Student: The target is the ribonuclease VapC from Actinomycetes: MIVIADTSGLLAAIDRDDKEHNAARTAIARASLLVISPMVLAELDYLVAKHFGEDTAMAVSDNLATRTRKRDYEIAEITADLLVEAKAVRSRYRSLELGLTDAANVVLAARYSTDAILTLDRRHFRTAQPIAGVHTAFRLLPDDLEA

The starting design is a 94-residue minibinder: SVTLAIVEGAKERADRVTDPELKRIYRIDADLIEDTFFGGDAVAARADFEALAAAHPGDKAAQRARLDEIRRRYRGQDYVDELVDALEHRYGLN

Predicted starting complex, target first:
Amino acid sequence: MIVIADTSGLLAAIDRDDKEHNAARTAIARASLLVISPMVLAELDYLVAKHFGEDTAMAVSDNLATRTRKRDYEIAEITADLLVEAKAVRSRYRSLELGLTDAANVVLAARYSTDAILTLDRRHFRTAQPIAGVHTAFRLLPDDLEA
Amino acid sequence: SVTLAIVEGAKERADRVTDPELKRIYRIDADLIEDTFFGGDAVAARADFEALAAAHPGDKAAQRARLDEIRRRYRGQDYVDELVDALEHRYGLN
């Protein structure tokens, strides 16, 4: 399955002390492709540097670059058309106060024809719905991961 | 190999540190280095073995059996023999 990565899910996979650490790593290992937006990369870099230091943030960047070269991960392209679609998502779910990053992940799920999002943000992604295809709800990994 | 020695060095650095917060950070760093060079299967295999060793610290027979299982599970992958040899050395099973 193709999985859209959110910041909280990636951070859980890095942080050994996160209750969801092992489950997040399992979800990543089962993905055929992990799609990561540049906005998620920027958020992840900030949080890793803040919590674990600059050297660890640089090691994360090295890992992401290596896994992307191997085609395990993909850094998504953000275009003007994607930003327009993300604004439409933010307007549809105005009461959730979705940021650009969350709204972009909703658009990317449609573009990659997947319902799977790696995230711990249940409030936003249990309410927001897929905007294209046959899916009626997101699969939130690792929560929805089958045993 | 040189890449496995780098991974083992990162693990040894984490083990030498007594400050809990710094030890946590160095363990994260070691996981990232291992995943980068050998992939997530290597990180998972080491974690699987270390969890068993922590649960049964004196049971060398159980520890050897788990390393044999890891070698079978990942047969044909270049890192397997090097990883198992490093774990045997680290846990006194050689």

Where do they meet?

Tutor: The binder's second helix covers a hydrophobic patch of target F52, A59 and V60. Around it lie polar target residues, including D15, R16, D17, N63 and R67. All structures and outcomes here are computed predictions, untested by experiment.

Student: Round 1 mutates the binder with D35E/T36N/G39E. What happens?

Tutor: D35 pairs with target R67, T36 touches target T66, and both hydrogen-bond to target N63; G39 has no steady partner. Predicted affinity decreases sharply, with no reliable binding position. These polar contacts may need precise side-chain geometry.

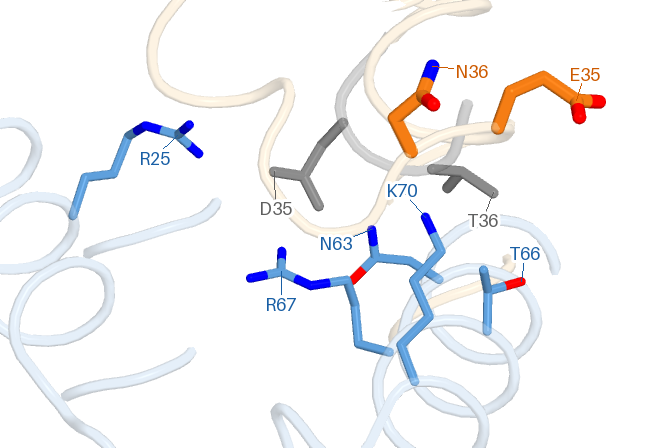
D35E/T36N overlaid on the earlier pose near target N63 and R67, with old side chains gray, new ones orange and target residues blue. Dashes in these pictures mark polar contacts in a single prediction; the text goes by what most predictions agree on, which may be fewer bonds.

Student: And R24E/D35T/V43E?

Tutor: R24 forms salt bridges with target D15 and D17, D35 with target R67, and V43 rests against target R25. This scores far below the start, with no dependable placement. Glutamate at 24 probably repels the target's aspartates.

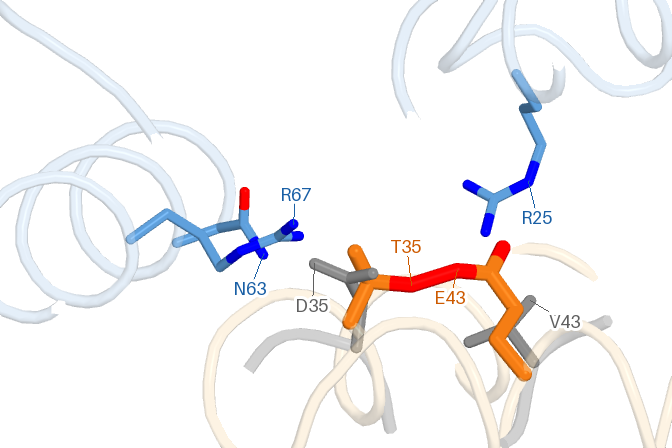
D35T/V43E overlaid on the earlier pose near target R25 and R67.

Student: What about I28M/D29Q/T36F?

Tutor: The original residues contact target F52, T56 and N63, respectively. The combination is predicted to be very harmful and leaves the docking uncertain. Phenylalanine cannot make T36's hydrogen bond, which may contribute.

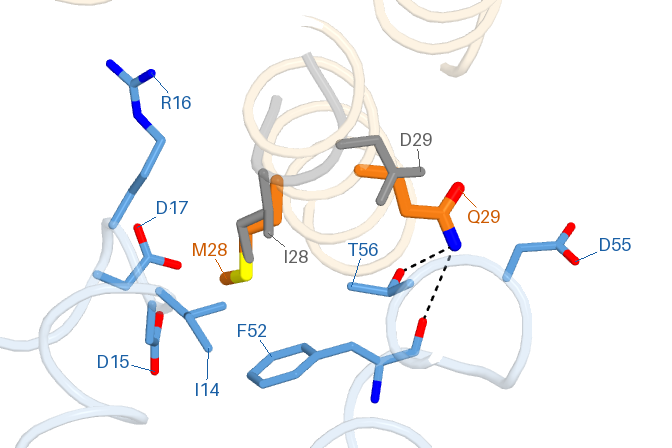
I28M/D29Q beside target F52 and T56.

Student: Round 4 is I28L/D31H/Q77D.

Tutor: I28 touches target F52, D31 pairs with target R16, and Q77 has no steady partner. Predicted affinity decreases steeply, and no convincing complex forms. Losing the negative charge at 31 is one possible cause.

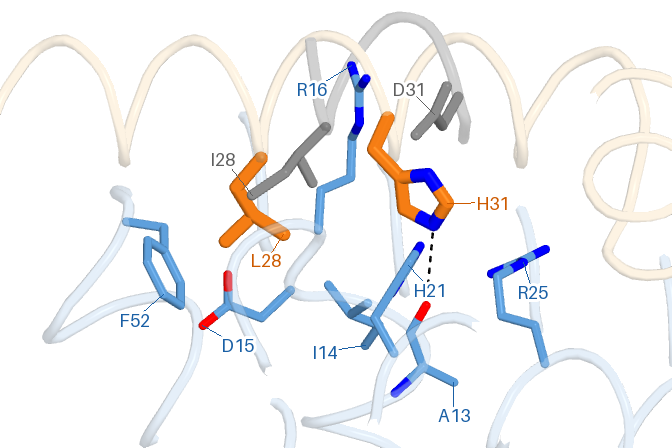
I28L/D31H near target R16 and F52.

Student: How does R27G/D35L/V43M fare?

Tutor: R27 lies against target R16, D35 engages target N63 and R67, and V43 meets target R25. The set is expected to reduce affinity greatly, and its placement is unresolved. Glycine may loosen the helix, while leucine cannot supply D35's polar bonds.

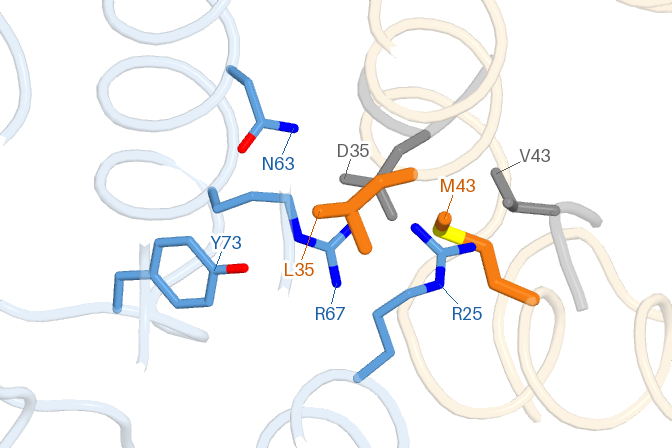
D35L/V43M near target R25, N63 and R67.

Student: And R24F/D29T/L32W?

Tutor: R24 pairs with the target's aspartates, D29 hydrogen-bonds to target T56, and L32 covers target A59 and V60. This scores far below the start, without a trustworthy pose. Lost salt bridges or an oversized tryptophan could be responsible.

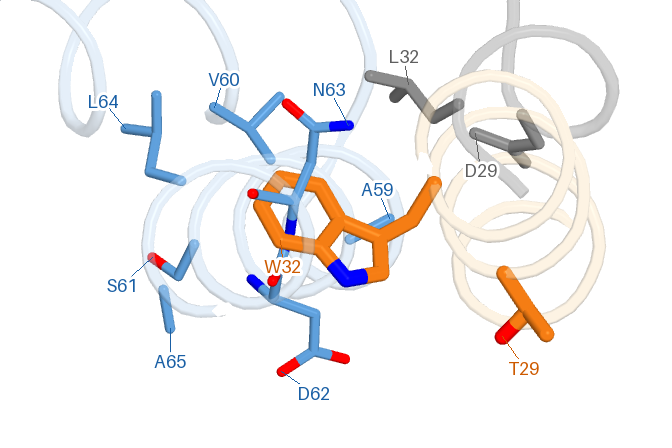
L32W/D29T overlaid on the earlier pose near target A59 and V60.

Student: Round 7 brings I25W/L32F.

Tutor: I25 sits against target F52, and L32 against target A59 and V60. The pair is predicted to be very harmful, with no settled binding position. The patch may lack room for these rings.

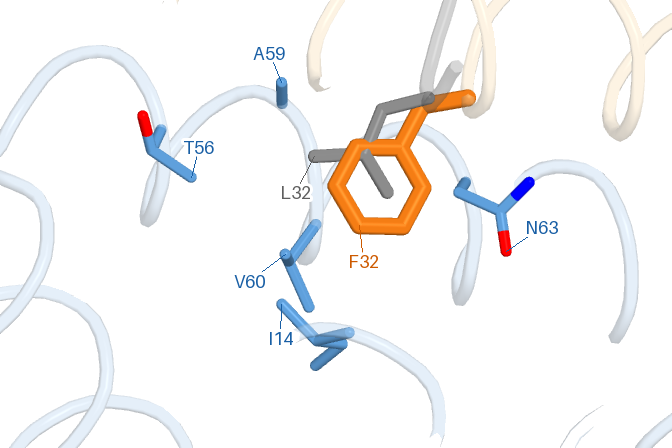
L32F beside target A59 and V60.

Student: What about I28V/A47Q?

Tutor: I28 touches target F52, while A47, on the third helix, has no steady partner. Predicted affinity increases, making this the incumbent, our best so far. V28 still touches target F52, Q47 hydrogen-bonds to target H21, and binder E50 gains a salt bridge with target R16, although binder R24 loses packing against target D17. The third helix may provide a second anchor, but neither mutation is tested alone.

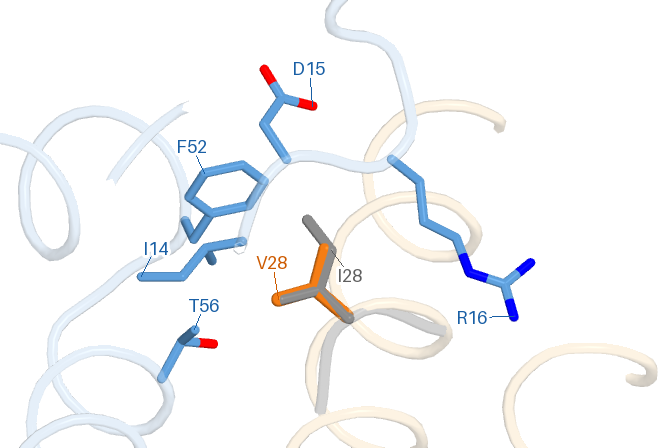
I28V beside target F52.

Student: Next is L32F/Q47R/E50D.

Tutor: L32 covers target A59 and V60, Q47 bonds to target H21, and E50 pairs with target R16. The variant scores far below the incumbent and cannot be placed reliably. Phenylalanine may again be too bulky, and the other mutations may disturb the third helix's contacts.

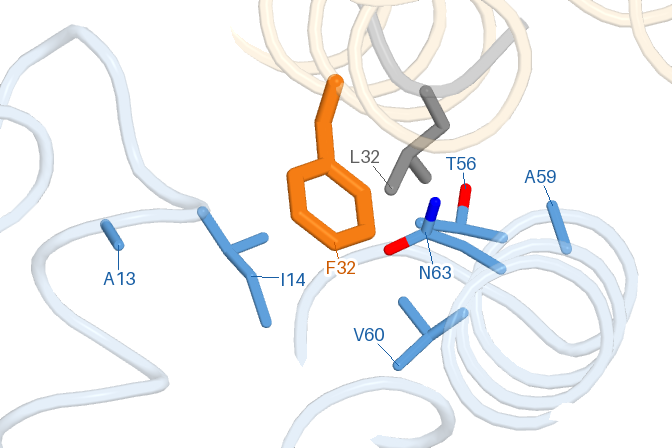
L32F near target T56, A59 and V60.

Student: And K23Q/D35E?

Tutor: K23 has no steady partner; D35 now engages target R25 as well as R67 and N63. Predicted affinity decreases sharply, leaving no credible pose. Since glutamate keeps the charge, length may matter at 35, though K23Q could contribute.

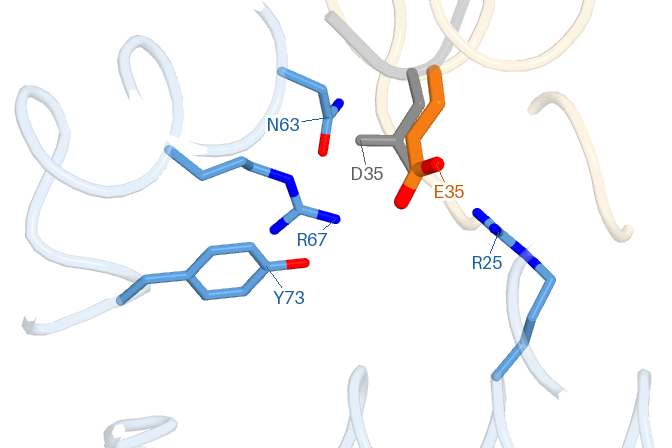
D35E overlaid on the earlier pose near target R25, N63 and R67.

Student: Round 11 is K11Y/D29Q/L32I.

Tutor: K11 sits near the similarly charged target R16, D29 bonds to target T56, and L32 covers target A59 and V60. The set is expected to enhance affinity and joins the incumbent. Y11 only grazes target R16, Q29 keeps the hydrogen bond and adds packing against target T56, and I32 retains both hydrophobic contacts. Less repulsion and extra packing are plausible reasons. D29Q also appears in round 3, so a losing combination need not condemn each member.

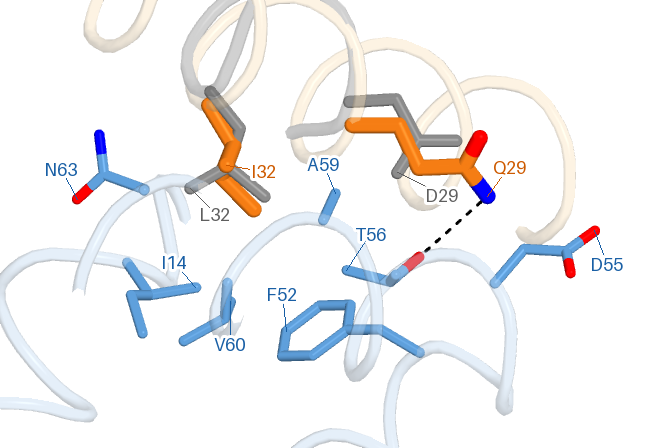
L32I/D29Q beside target T56, A59 and V60.

Student: How about R27Y/D31Q/E50Q?

Tutor: All three original residues contact target R16, the two acids through salt bridges. Predicted affinity decreases. Y27 and Q31 lie against that arginine, as does binder V28, and Q31 hydrogen-bonds to it and target H21, while Q50 loses steady contact. These neutral contacts apparently cannot replace two salt bridges.

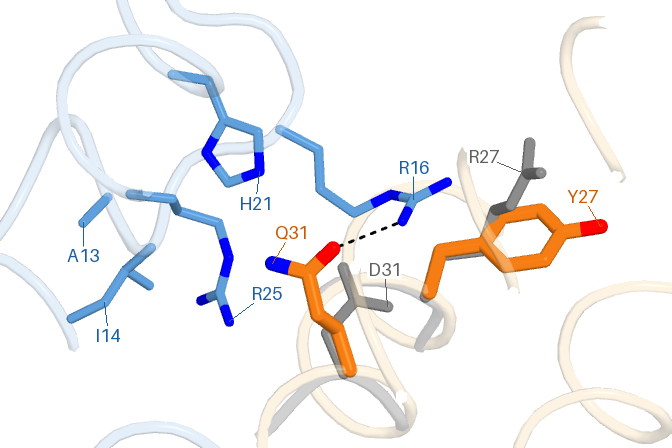
D31Q/R27Y near target R16 and H21.

Student: And D31N/I32T/E50K?

Tutor: D31 and E50 pair with target R16, and I32 covers target A59 and V60. This is predicted to be very harmful, with the docking left uncertain. Target R16 probably suffers from trading two acidic partners for an amide and a positive charge, and threonine offers less hydrophobic surface.

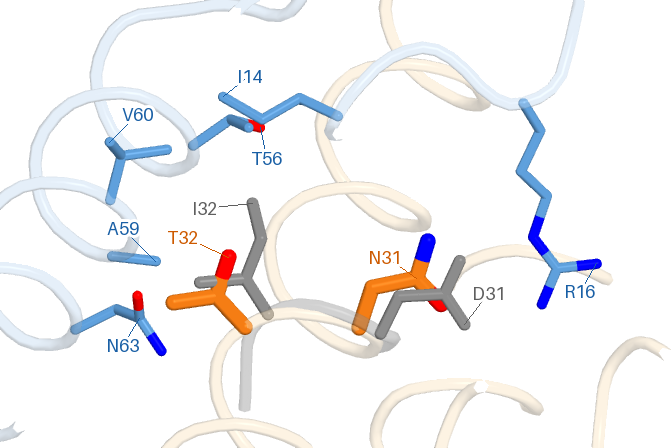
I32T/D31N overlaid on the earlier pose near target R16, A59 and V60.

Student: Round 14 has V17T/A51R/E88R.

Tutor: None of these binder positions has a steady target contact. The variant scores above the incumbent and replaces it. R51 just brushes target N22, and the other two still lack partners, so the contacts do not explain the gain.

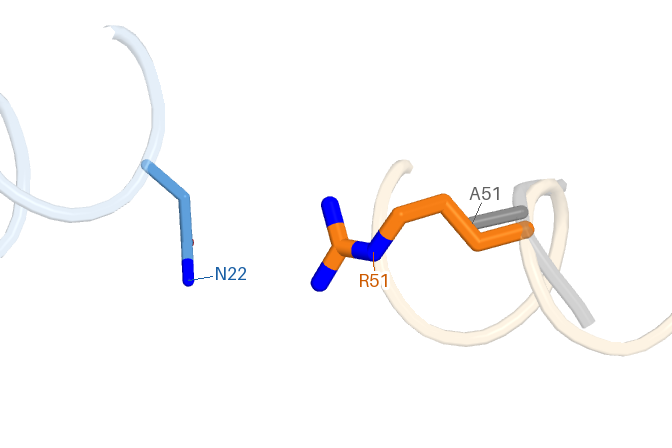
A51R near target N22.

Student: What of I33L/F37L/D78E?

Tutor: These binder residues also lack steady target contacts. The mutations are predicted to be harmless, scoring about level with the incumbent, and are not kept. No contacts appear, which probably explains the similar result.

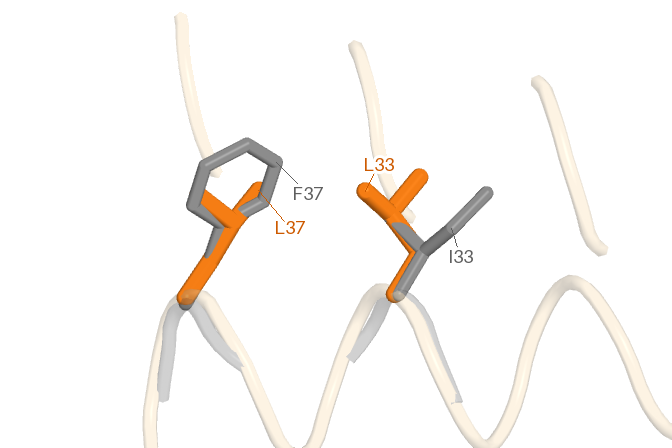
I33L/F37L, with no target residue close enough to draw.

Student: And Y11S/I25V/D31I?

Tutor: Y11 grazes target R16, I25 touches target F52, and D31 pairs with target R16. The set is expected to reduce affinity greatly, and no reliable complex emerges. The lost acid at 31 is again a suspect, perhaps alongside thinner packing at 25.

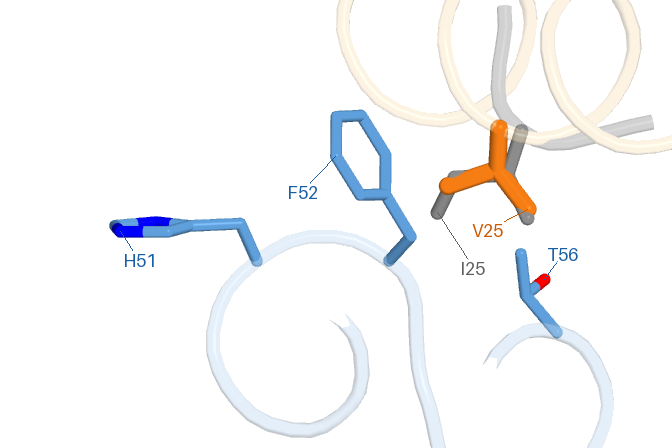
I25V near target H51, F52 and T56.

Student: Round 17 is D35V/Q47E/R51T.

Tutor: D35 engages target R25, N63 and R67, Q47 contacts target R16 and H21, and R51 brushes target N22. This scores far below the incumbent, with no dependable placement. Valine's inability to make D35's polar bonds is a likely contributor.

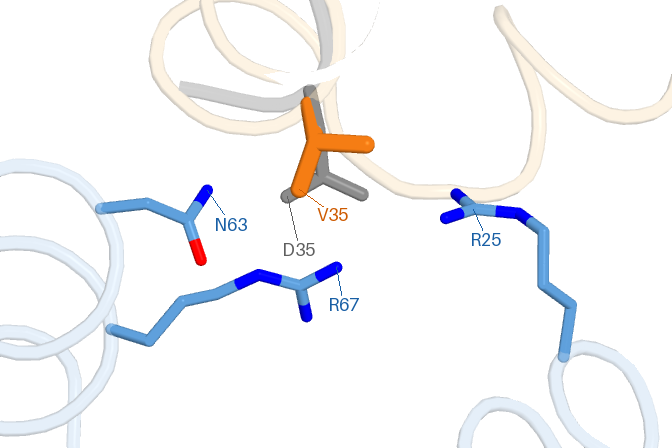
D35V overlaid on the earlier pose near target R25, N63 and R67.

Student: Which design is best overall?

Tutor: The round 14 design, carrying K11Y/V17T/I28V/D29Q/L32I/A47Q/A51R/E88R, scores far above the start and has a confidently predicted interface: SVTLAIVEGAYERADRTTDPELKRIYRVQADIIEDTFFGGDAVAARQDFERLAAAHPGDKAAQRARLDEIRRRYRGQDYVDELVDALRHRYGLN

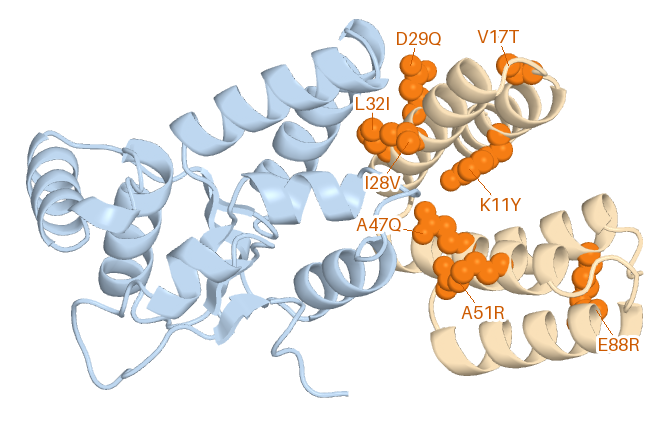
The final complex, with the target pale blue, the binder pale orange and side chains that differ from the start as orange spheres.

Student: What does this target want from a binder?

Tutor: The predictions favor modest aliphatic side chains in the middle: I25 and V28 against target F52, and I32 against target A59 and V60. Around them they favor complementary charges: R24 for target D15 and D17, D31 and E50 for target R16, and D35 for target R25 and R67. Binder Q29, T36 and Q47 add hydrogen bonds to target T56, N63 and H21, respectively.

They disfavor aromatic bulk at binder positions 25 and 32, losing the charges at 24, 31 or 50, and every replacement tried for D35, even glutamate. Because the mutations always come in groups, these preferences for single positions remain inferences.